The target is a sugar phosphate isomerase/epimerase family protein from Oscillospiraceae, or possibly one domain of it.

Target sequence: MLETEQVGVELFADAMGFGETAYIQELFPKVDLGMHCPAKDINLLADTGSRIWRYTLTRMESTLASCQKLNCPYMVLHTNVTAQPLTEDPVMLRERGIERIGIIAELAKRYGVKIWVENVGTRYRKTLLYTYRDYIDLFRQIPQIDALIDVGHAHINGWDIPALIRTLGPRLKGLHVHDNFGVRDVHIRIGSGSVDFEPIKEAVGELQEAPNLIVEYLMPSCDNVPAILEDCRKLAEWHS

Starting nanobody binder, numbered sequentially along the chain: EVQLVESGGGLVQAGGSLRLSCVASGITIKDDYMAWYRQPPGNERDWVATIAGDKTYYADSVKGRFTVSRDNAKNTLYLQMNSLEPEDTATYYCWDYDTKIWGQGTLVTVSS

Modelled complex:
Amino acid sequence: MLETEQVGVELFADAMGFGETAYIQELFPKVDLGMHCPAKDINLLADTGSRIWRYTLTRMESTLASCQKLNCPYMVLHTNVTAQPLTEDPVMLRERGIERIGIIAELAKRYGVKIWVENVGTRYRKTLLYTYRDYIDLFRQIPQIDALIDVGHAHINGWDIPALIRTLGPRLKGLHVHDNFGVRDVHIRIGSGSVDFEPIKEAVGELQEAPNLIVEYLMPSCDNVPAILEDCRKLAEWHS
Amino acid sequence: EVQLVESGGGLVQAGGSLRLSCVASGITIKDDYMAWYRQPPGNERDWVATIAGDKTYYADSVKGRFTVSRDNAKNTLYLQMNSLEPEDTATYYCWDYDTKIWGQGTLVTVSS
Repeated sequence: MLETEQVGVELFADAMGFGETAYIQELFPKVDLGMHCPAKDINLLADTGSRIWRYTLTRMESTLASCQKLNCPYMVLHTNVTAQPLTEDPVMLRERGIERIGIIAELAKRYGVKIWVENVGTRYRKTLLYTYRDYIDLFRQIPQIDALIDVGHAHINGWDIPALIRTLGPRLKGLHVHDNFGVRDVHIRIGSGSVDFEPIKEAVGELQEAPNLIVEYLMPSCDNVPAILEDCRKLAEWHS
Repeated sequence: EVQLVESGGGLVQAGGSLRLSCVASGITIKDDYMAWYRQPPGNERDWVATIAGDKTYYADSVKGRFTVSRDNAKNTLYLQMNSLEPEDTATYYCWDYDTKIWGQGTLVTVSS
């Protein structure tokens, strides 16, 4: 088992405004930083001209400015709000999302920050806007963004994760790695759920460049720092 | 007040069996995702088994020896532990993924 110097910390933007990161775990004293976009009170898909859209854009720019100050090279971006079920026409929402992701990507370019778009939402909560093919098509339609796969979301939605990794190829820059039981997004330790990680490991090992592998555990798994560090060491072997 | 209370721990010889109980009060656990974790002496809590809907999942170290189950009428989660080994010695906790609470734990000691 190898300890890797490539283990970093991904910050949540919602925790930044009041001085501390609520659930960021300090794994190493000298770590690279990533950024997760804000989620609280924002909506990328809000009506153009609405107060929510203006606030969303302001929050995204504030977060990107923080990325620049912290030398954080990327921000993970959600396509849509996942706190409530989708209620509007999904075709219209997907078209708006492509436009809005493009706007955020152009804004991020001004701050020298890369946008990594995450697959979000689950079929069981009716929050899945971009299906397997819709998600892949984002990266063809928006050349300036890259992909981050959340393994847990993909598992719940029944996606072929190894095939997705191979299809995205060099466009895949990161994975959020955690486990669940195929219905609820519980963010538990690798191996304690129903995700089959061996073919995922194989697909990652085939990539020309290593993606960032980001452990994203919640309670009770996030409290076990020795286990998190062990898992980070194992993940470092996926592309060796 | 919401509580999970584990019981059924004790001293048992290797090869023996125990059944642990986790009684819930203040909540109904019928549809909750629930798990057993254990903390060996001097170590962190490790996952043991989960019941999620009508499906069960087990850590490799206990697969085939342990069975997790639920009695909705008694609002109770169980862990049947068979063919116990000294390495199974730990404090056993139940965890409810829906309410995000722990029980207080019950100690199991397996002697050789």

Every structure and effect on binding described here is a computed prediction, at best a reasonable guess, and none has been measured.

## Met34Leu + Trp95Val

Trp95, in the binder's CDR3 loop, rests against target Met219 and Pro220, while Met34 in CDR1 makes no lasting contact. What does Met34Leu + Trp95Val do?

It is predicted to impair binding, and the starting design is kept. The variant cannot be placed reliably on the target. Valine may be too short to replace tryptophan's broad ring, though the two substitutions are not tested separately.

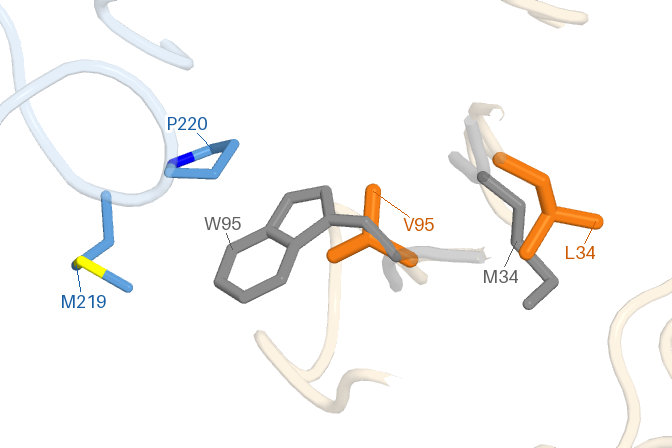
Met34Leu + Trp95Val with target Met219 and Pro220, showing old side chains in gray, new ones in orange and target residues in blue. Each close-up shows one of several predicted models, with close polar atoms joined by dashes; the discussion ignores those that don't recur across predictions.

## Tyr33Asp + Met34Leu

Tyr33 in CDR1 lies against target Phe181 and Arg184. What if Tyr33Asp + Met34Leu makes it acidic while also changing its noncontacting neighbor?

Predicted binding stays about the same, so neither substitution is adopted. Asp33 gives up Phe181 but forms a salt bridge with Arg184. Binder Tyr57 also reaches target Gly193, and binder Asp98 settles against Arg184. These gains may offset the loss of the ring.

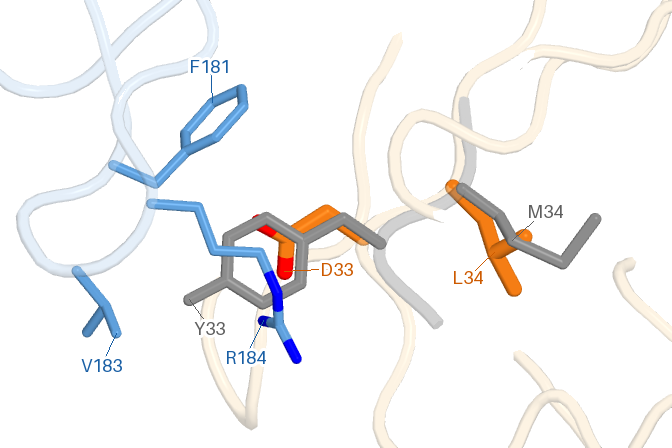
Tyr33Asp + Met34Leu with target Phe181, Val183 and Arg184.

## Asp31Arg + Tyr97Ala

Binder Asp31 makes a backbone hydrogen bond with target Arg184, and Tyr97 in CDR3 covers target Val186, Ile188 and Pro220. How does Asp31Arg + Tyr97Ala fare?

The pair is predicted to impair binding severely and is dropped. No dependable arrangement of the complex emerges. Alanine probably leaves a hydrophobic patch uncovered, and the new arginine may repel Arg184.

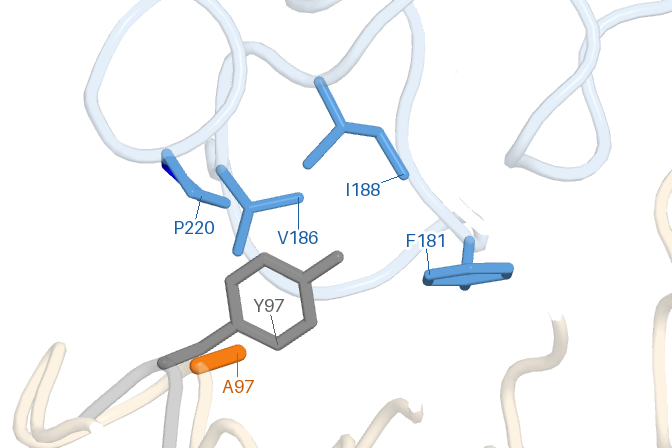
Tyr97Ala with target Phe181, Val186, Ile188 and Pro220.

## Tyr57Asp + Asp98Gln

Tyr57 in CDR2 touches target Phe181 and Ser194, while Asp98 in CDR3 forms a salt bridge with target Arg184. What follows from Tyr57Asp + Asp98Gln?

Binding is predicted to be greatly impaired, and the starting design stays. The new contacts are uncertain, but neutral glutamine cannot form a salt bridge, and aspartate offers Phe181 little nonpolar surface. Either loss could matter.

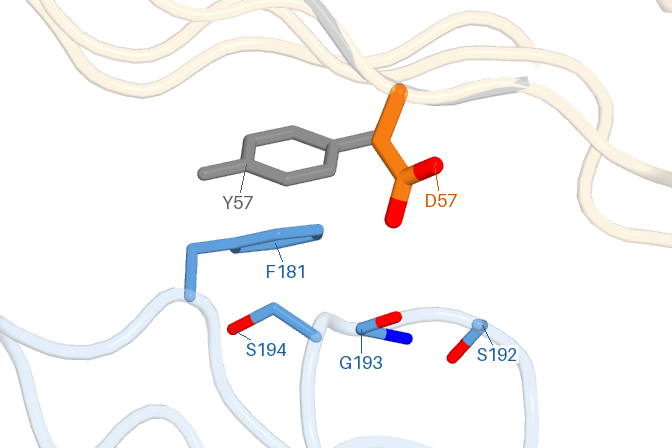
Tyr57Asp, laid onto the earlier design's pose, with target Phe181, Ser192, Gly193 and Ser194.

## Trp95Met + Asp98Tyr

What happens when Trp95Met + Asp98Tyr replaces both the CDR3 ring beside target Met219 and Pro220 and the acid paired with target Arg184?

This variant is predicted to impair binding sharply and is set aside, its position on the target unresolved. Methionine is hydrophobic but lacks a flat face for proline to rest on, and tyrosine lacks aspartate's charge, so both contacts plausibly suffer.

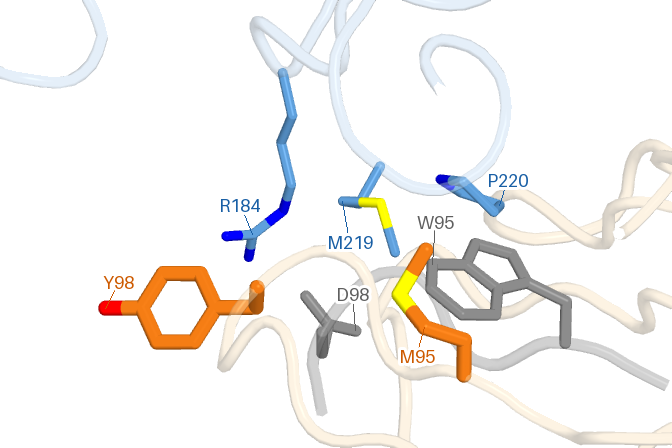
Trp95Met + Asp98Tyr with target Arg184, Met219 and Pro220.

## Asp32Gly + Tyr57Phe

Asp32 in CDR1 only grazes target Arg184, whereas binder Tyr57 sits against target Phe181 and Ser194. What is the effect of trimming both with Asp32Gly + Tyr57Phe?

There is little change in predicted binding, and the variant is not carried forward. Phe57 keeps both partners, suggesting that the tyrosine hydroxyl is dispensable. Gly32 makes no steady contact, binder Asp31 loses its hydrogen bond to Arg184, and binder Tyr97 picks up Phe181.

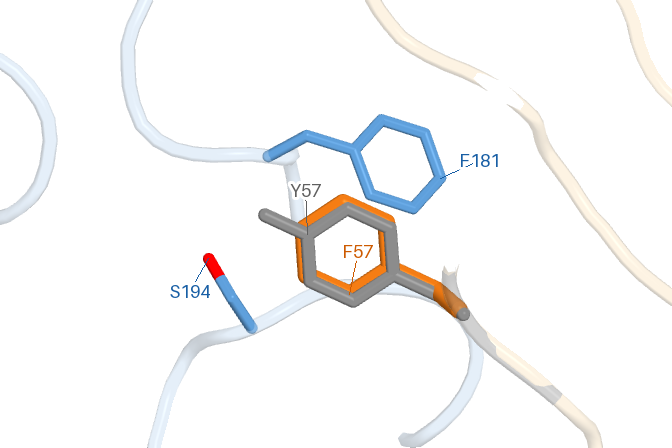
Tyr57Phe with target Phe181 and Ser194.

## Thr50Tyr + Tyr57Ser

Thr50 and Tyr57 in CDR2 both meet target Phe181, and Tyr57 also touches target Ser194. What if Thr50Tyr + Tyr57Ser moves the aromatic ring from one position to the other?

The move is predicted to impair binding, so it is discarded. Without a trustworthy complex the reason is tentative: tyrosine may crowd position 50, while serine may be too small to cover Phe181 from position 57.

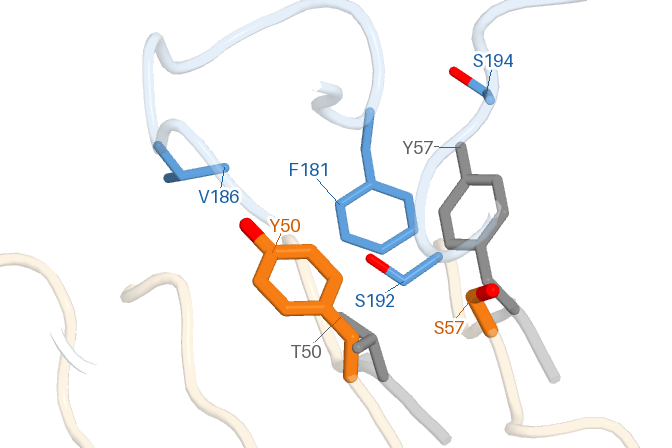
Thr50Tyr + Tyr57Ser with target Phe181, Val186, Ser192 and Ser194.

## Thr50Ala + Ala52Ile

Two small CDR2 residues, Thr50 and Ala52, nestle against target Phe181. How does the design respond when Thr50Ala + Ala52Ile shrinks one and enlarges the other?

The prediction is impaired binding, leaving the starting sequence as the best design so far. The variant finds no clear placement. Perhaps the fit around Phe181 depends on shape, so that branched bulk at one position cannot make up for a gap at another.

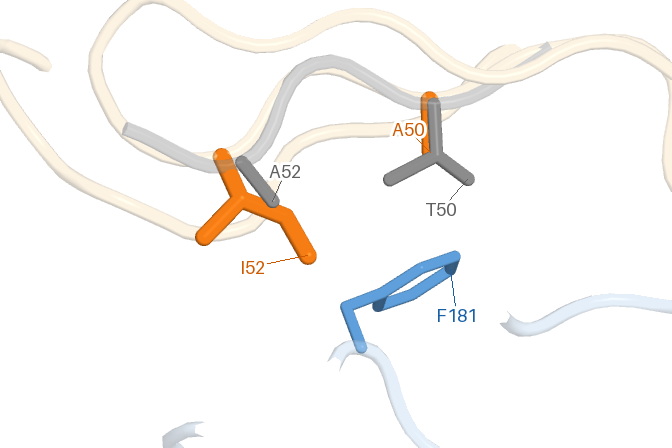
Thr50Ala + Ala52Ile, laid onto the earlier design's pose, with target Phe181.

## Thr99Lys + Lys100Glu

Neither Thr99 nor Lys100 in CDR3 touches the target consistently. What comes of rearranging the charges there with Thr99Lys + Lys100Glu?

Predicted binding is essentially unchanged, and the pair is not kept. The new side chains also stay out of steady contact, which probably explains why they are tolerated.

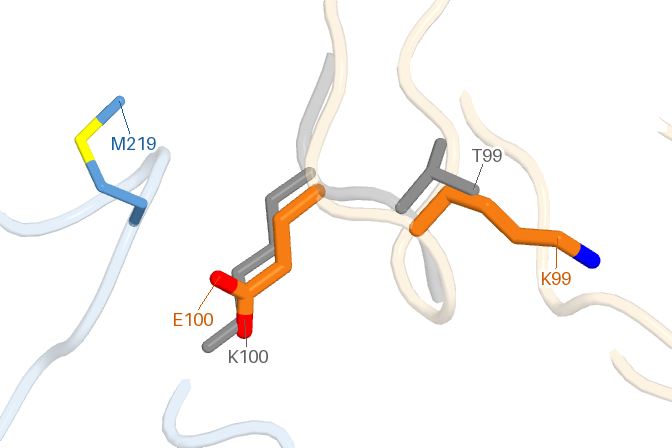
Thr99Lys + Lys100Glu with target Met219.

## Met34Leu + Gly53Glu

Met34 in CDR1 and Gly53 in CDR2 both lack a regular partner on the target. What does Met34Leu + Gly53Glu do?

It is predicted to improve binding greatly and becomes the best design so far, so both substitutions are carried forward. Glu53 now leans on target Val183, while Leu34 still has no steady contact. Binder Tyr33 takes over target Val186 from binder Tyr97, and binder Tyr57 gains target Gly193.

Glutamate's reach, and its negative charge near target Arg184, offer a plausible explanation. Neither substitution is tested alone, however, so Leu34 may contribute.

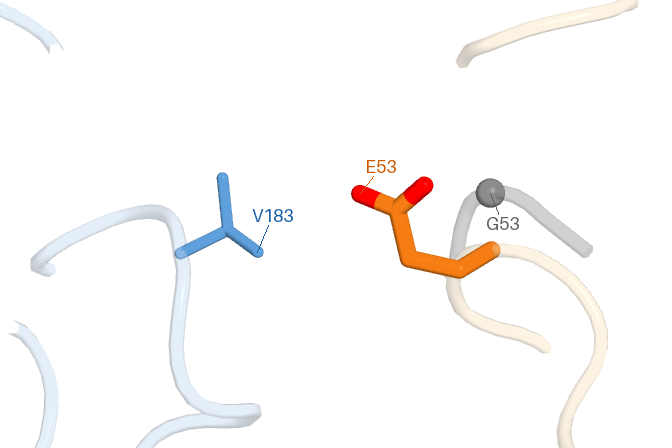
Gly53Glu with target Val183.

## Tyr33Arg + Trp95Ala

Binder Tyr33 now contacts target Phe181, Arg184 and Val186, and binder Trp95 still meets target Met219 and Pro220. Where does Tyr33Arg + Trp95Ala lead?

Binding is predicted to be heavily impaired, and the variant is dropped. Its contacts cannot be assigned with confidence. Arg33 would bring like charge close to Arg184, and alanine would remove most of the surface that position 95 offers Pro220.

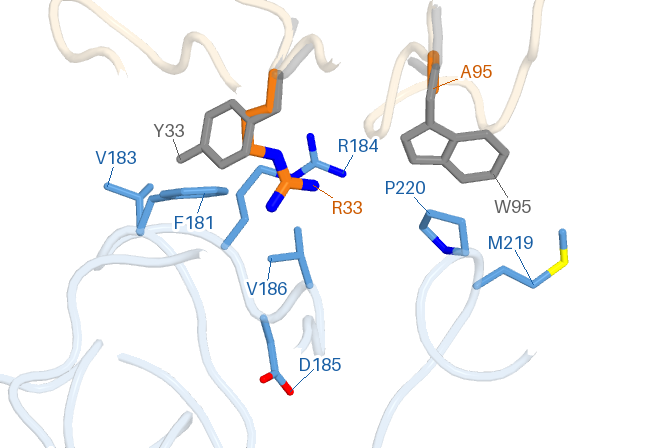
Tyr33Arg + Trp95Ala, laid onto the earlier design's pose, with target residues including Phe181, Arg184, Met219 and Pro220.

## Ala52Lys + Thr99Lys

Binder Ala52 adjoins target Phe181, while binder Thr99 has no stable contact. What if Ala52Lys + Thr99Lys puts lysine at both?

The substitutions are predicted to impair binding markedly and are not retained. No reliable complex results. Since Lys99 was tolerated in another pairing, suspicion falls on Lys52, a long, charged side chain in what seems to be a tight nonpolar spot.

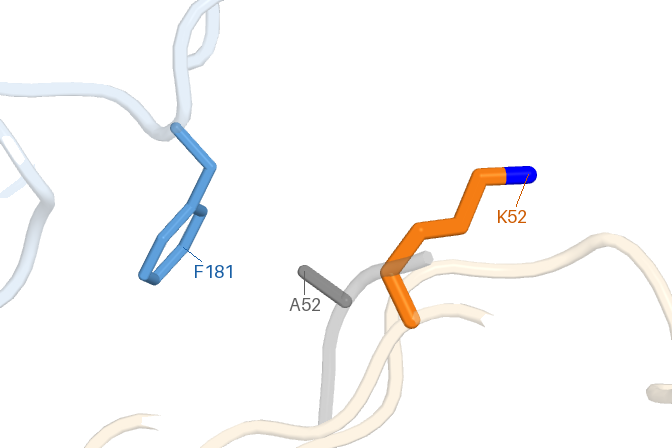
Ala52Lys with target Phe181.

## Tyr33Trp + Asp98Asn

Tyr33Trp + Asp98Asn enlarges the binder ring beside target Phe181, Arg184 and Val186, and turns the CDR3 acid paired with Arg184 into an amide. How does that turn out?

It is predicted to impair binding strongly, so the best design so far stands. The bound arrangement is uncertain. Asparagine keeps aspartate's size without its charge, which points to the lost salt bridge, although crowding by tryptophan could also be responsible.

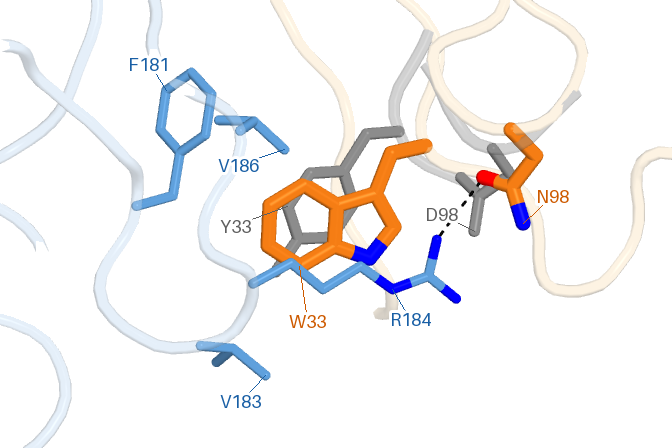
Tyr33Trp + Asp98Asn with target Phe181, Val183, Arg184 and Val186.

## Ala52Ile + Tyr97Val

Binder Ala52 touches target Phe181, and binder Tyr97 lies over target Ile188 and Pro220. What happens when Ala52Ile + Tyr97Val gives both a branched hydrophobic side chain?

A large impairment of binding is predicted, and the variant is discarded without a convincing placement. Hydrophobicity alone seems insufficient: isoleucine may be too bulky beside Phe181, and valine too short to span the tyrosine's patch.

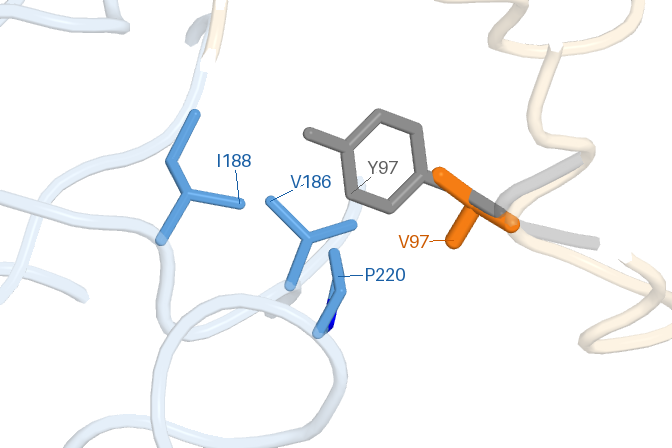
Tyr97Val with target Val186, Ile188 and Pro220.

## Tyr33Pro + Thr99Lys

Tyr33Pro + Thr99Lys replaces the CDR1 ring that meets target Phe181, Arg184 and Val186, along with a noncontacting CDR3 residue. What is the result?

The pair is predicted to improve binding, and both substitutions join the best design so far. Pro33 touches only Arg184, and Lys99 has no steady partner. Elsewhere, binder Glu53 gains a salt bridge with Arg184, binder Tyr97 reaches Phe181, and framework Asp46 forms a hydrogen bond with target Asn224.

Proline may stiffen CDR1 or leave room for Glu53 to pair with Arg184, though its effect is not separated from that of Lys99.

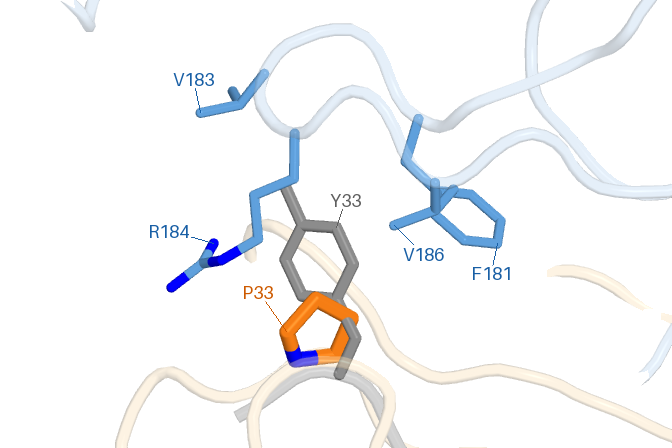
Tyr33Pro with target Phe181, Val183, Arg184 and Val186.

## Glu53Met + Tyr57Arg

Binder Glu53 now touches target Val183 and pairs with Arg184, while binder Tyr57 lies along target Phe181, Gly193 and Ser194. How does Glu53Met + Tyr57Arg fare?

It is predicted to impair binding severely and is not adopted. Met53 holds no steady contact, and Arg57 trades the ring's packing for hydrogen bonds to the backbone of target Gly191 and Gly193. Framework Trp47 gains Gly191, but binder Asp31 and Pro33 lose their contacts with Arg184, and binder Trp95 loses target Met219. The new hydrogen bonds apparently cannot repay these losses.

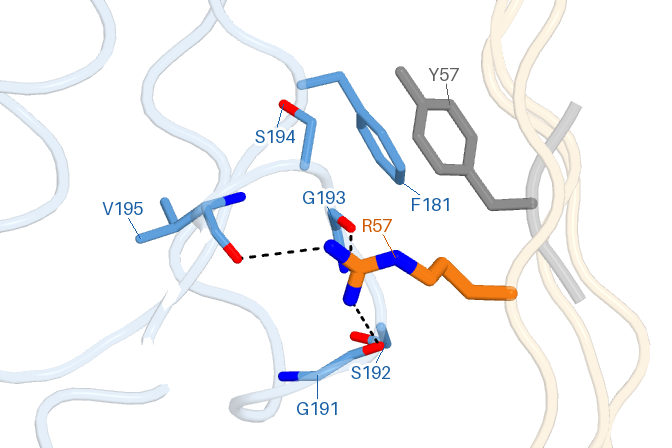
Tyr57Arg with target residues including Phe181, Gly191, Gly193 and Ser194.

## What the target wants

The best design overall carries Tyr33Pro + Met34Leu + Gly53Glu + Thr99Lys. It is predicted to bind far better than the starting nanobody, with moderate confidence in the modelled interface.

Final sequence: EVQLVESGGGLVQAGGSLRLSCVASGITIKDDPLAWYRQPPGNERDWVATIAEDKTYYADSVKGRFTVSRDNAKNTLYLQMNSLEPEDTATYYCWDYDKKIWGQGTLVTVSS

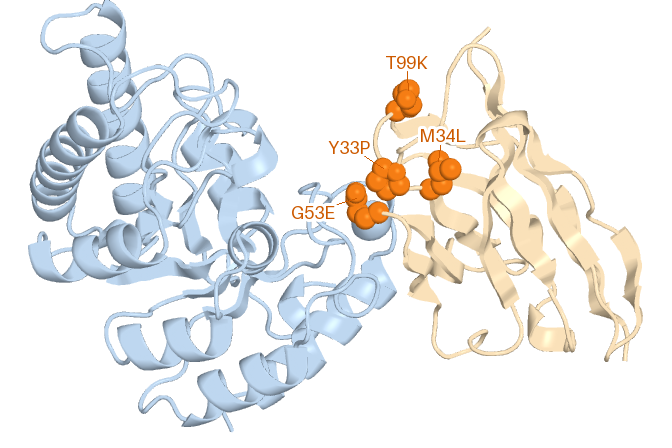
The whole final complex, with the target in pale blue, the binder in pale orange and side chains that differ from the start as orange spheres.

The predictions favor a binder that flanks target Arg184 with acids. Binder Glu53 and Asp98 supply the salt bridges, supported by a backbone hydrogen bond from Asp31 and a compact Pro33. Around target Phe181, they favor small side chains at binder positions 50 and 52 and an aromatic ring at 57, where phenylalanine appears tolerable.

The target's nonpolar Val186, Ile188, Met219 and Pro220 seem best served by the broad rings of binder Trp95 and Tyr97. The framework also takes part, although its contacts go untested: binder Tyr37 and Trp102 meet target Pro220, Trp47 meets target Ser192, and Glu44, Arg45 and Asp46 gather at target Asn224.

Because the substitutions come in pairs, rules for single positions remain inferences. With that caution, the predictions favor varying noncontacting binder positions such as 34, 99 and 100 more freely, while avoiding neutral replacements for Glu53 or Asp98, positive charge near target Arg184, bulk at position 52, and loss of the rings at 57, 95 and 97.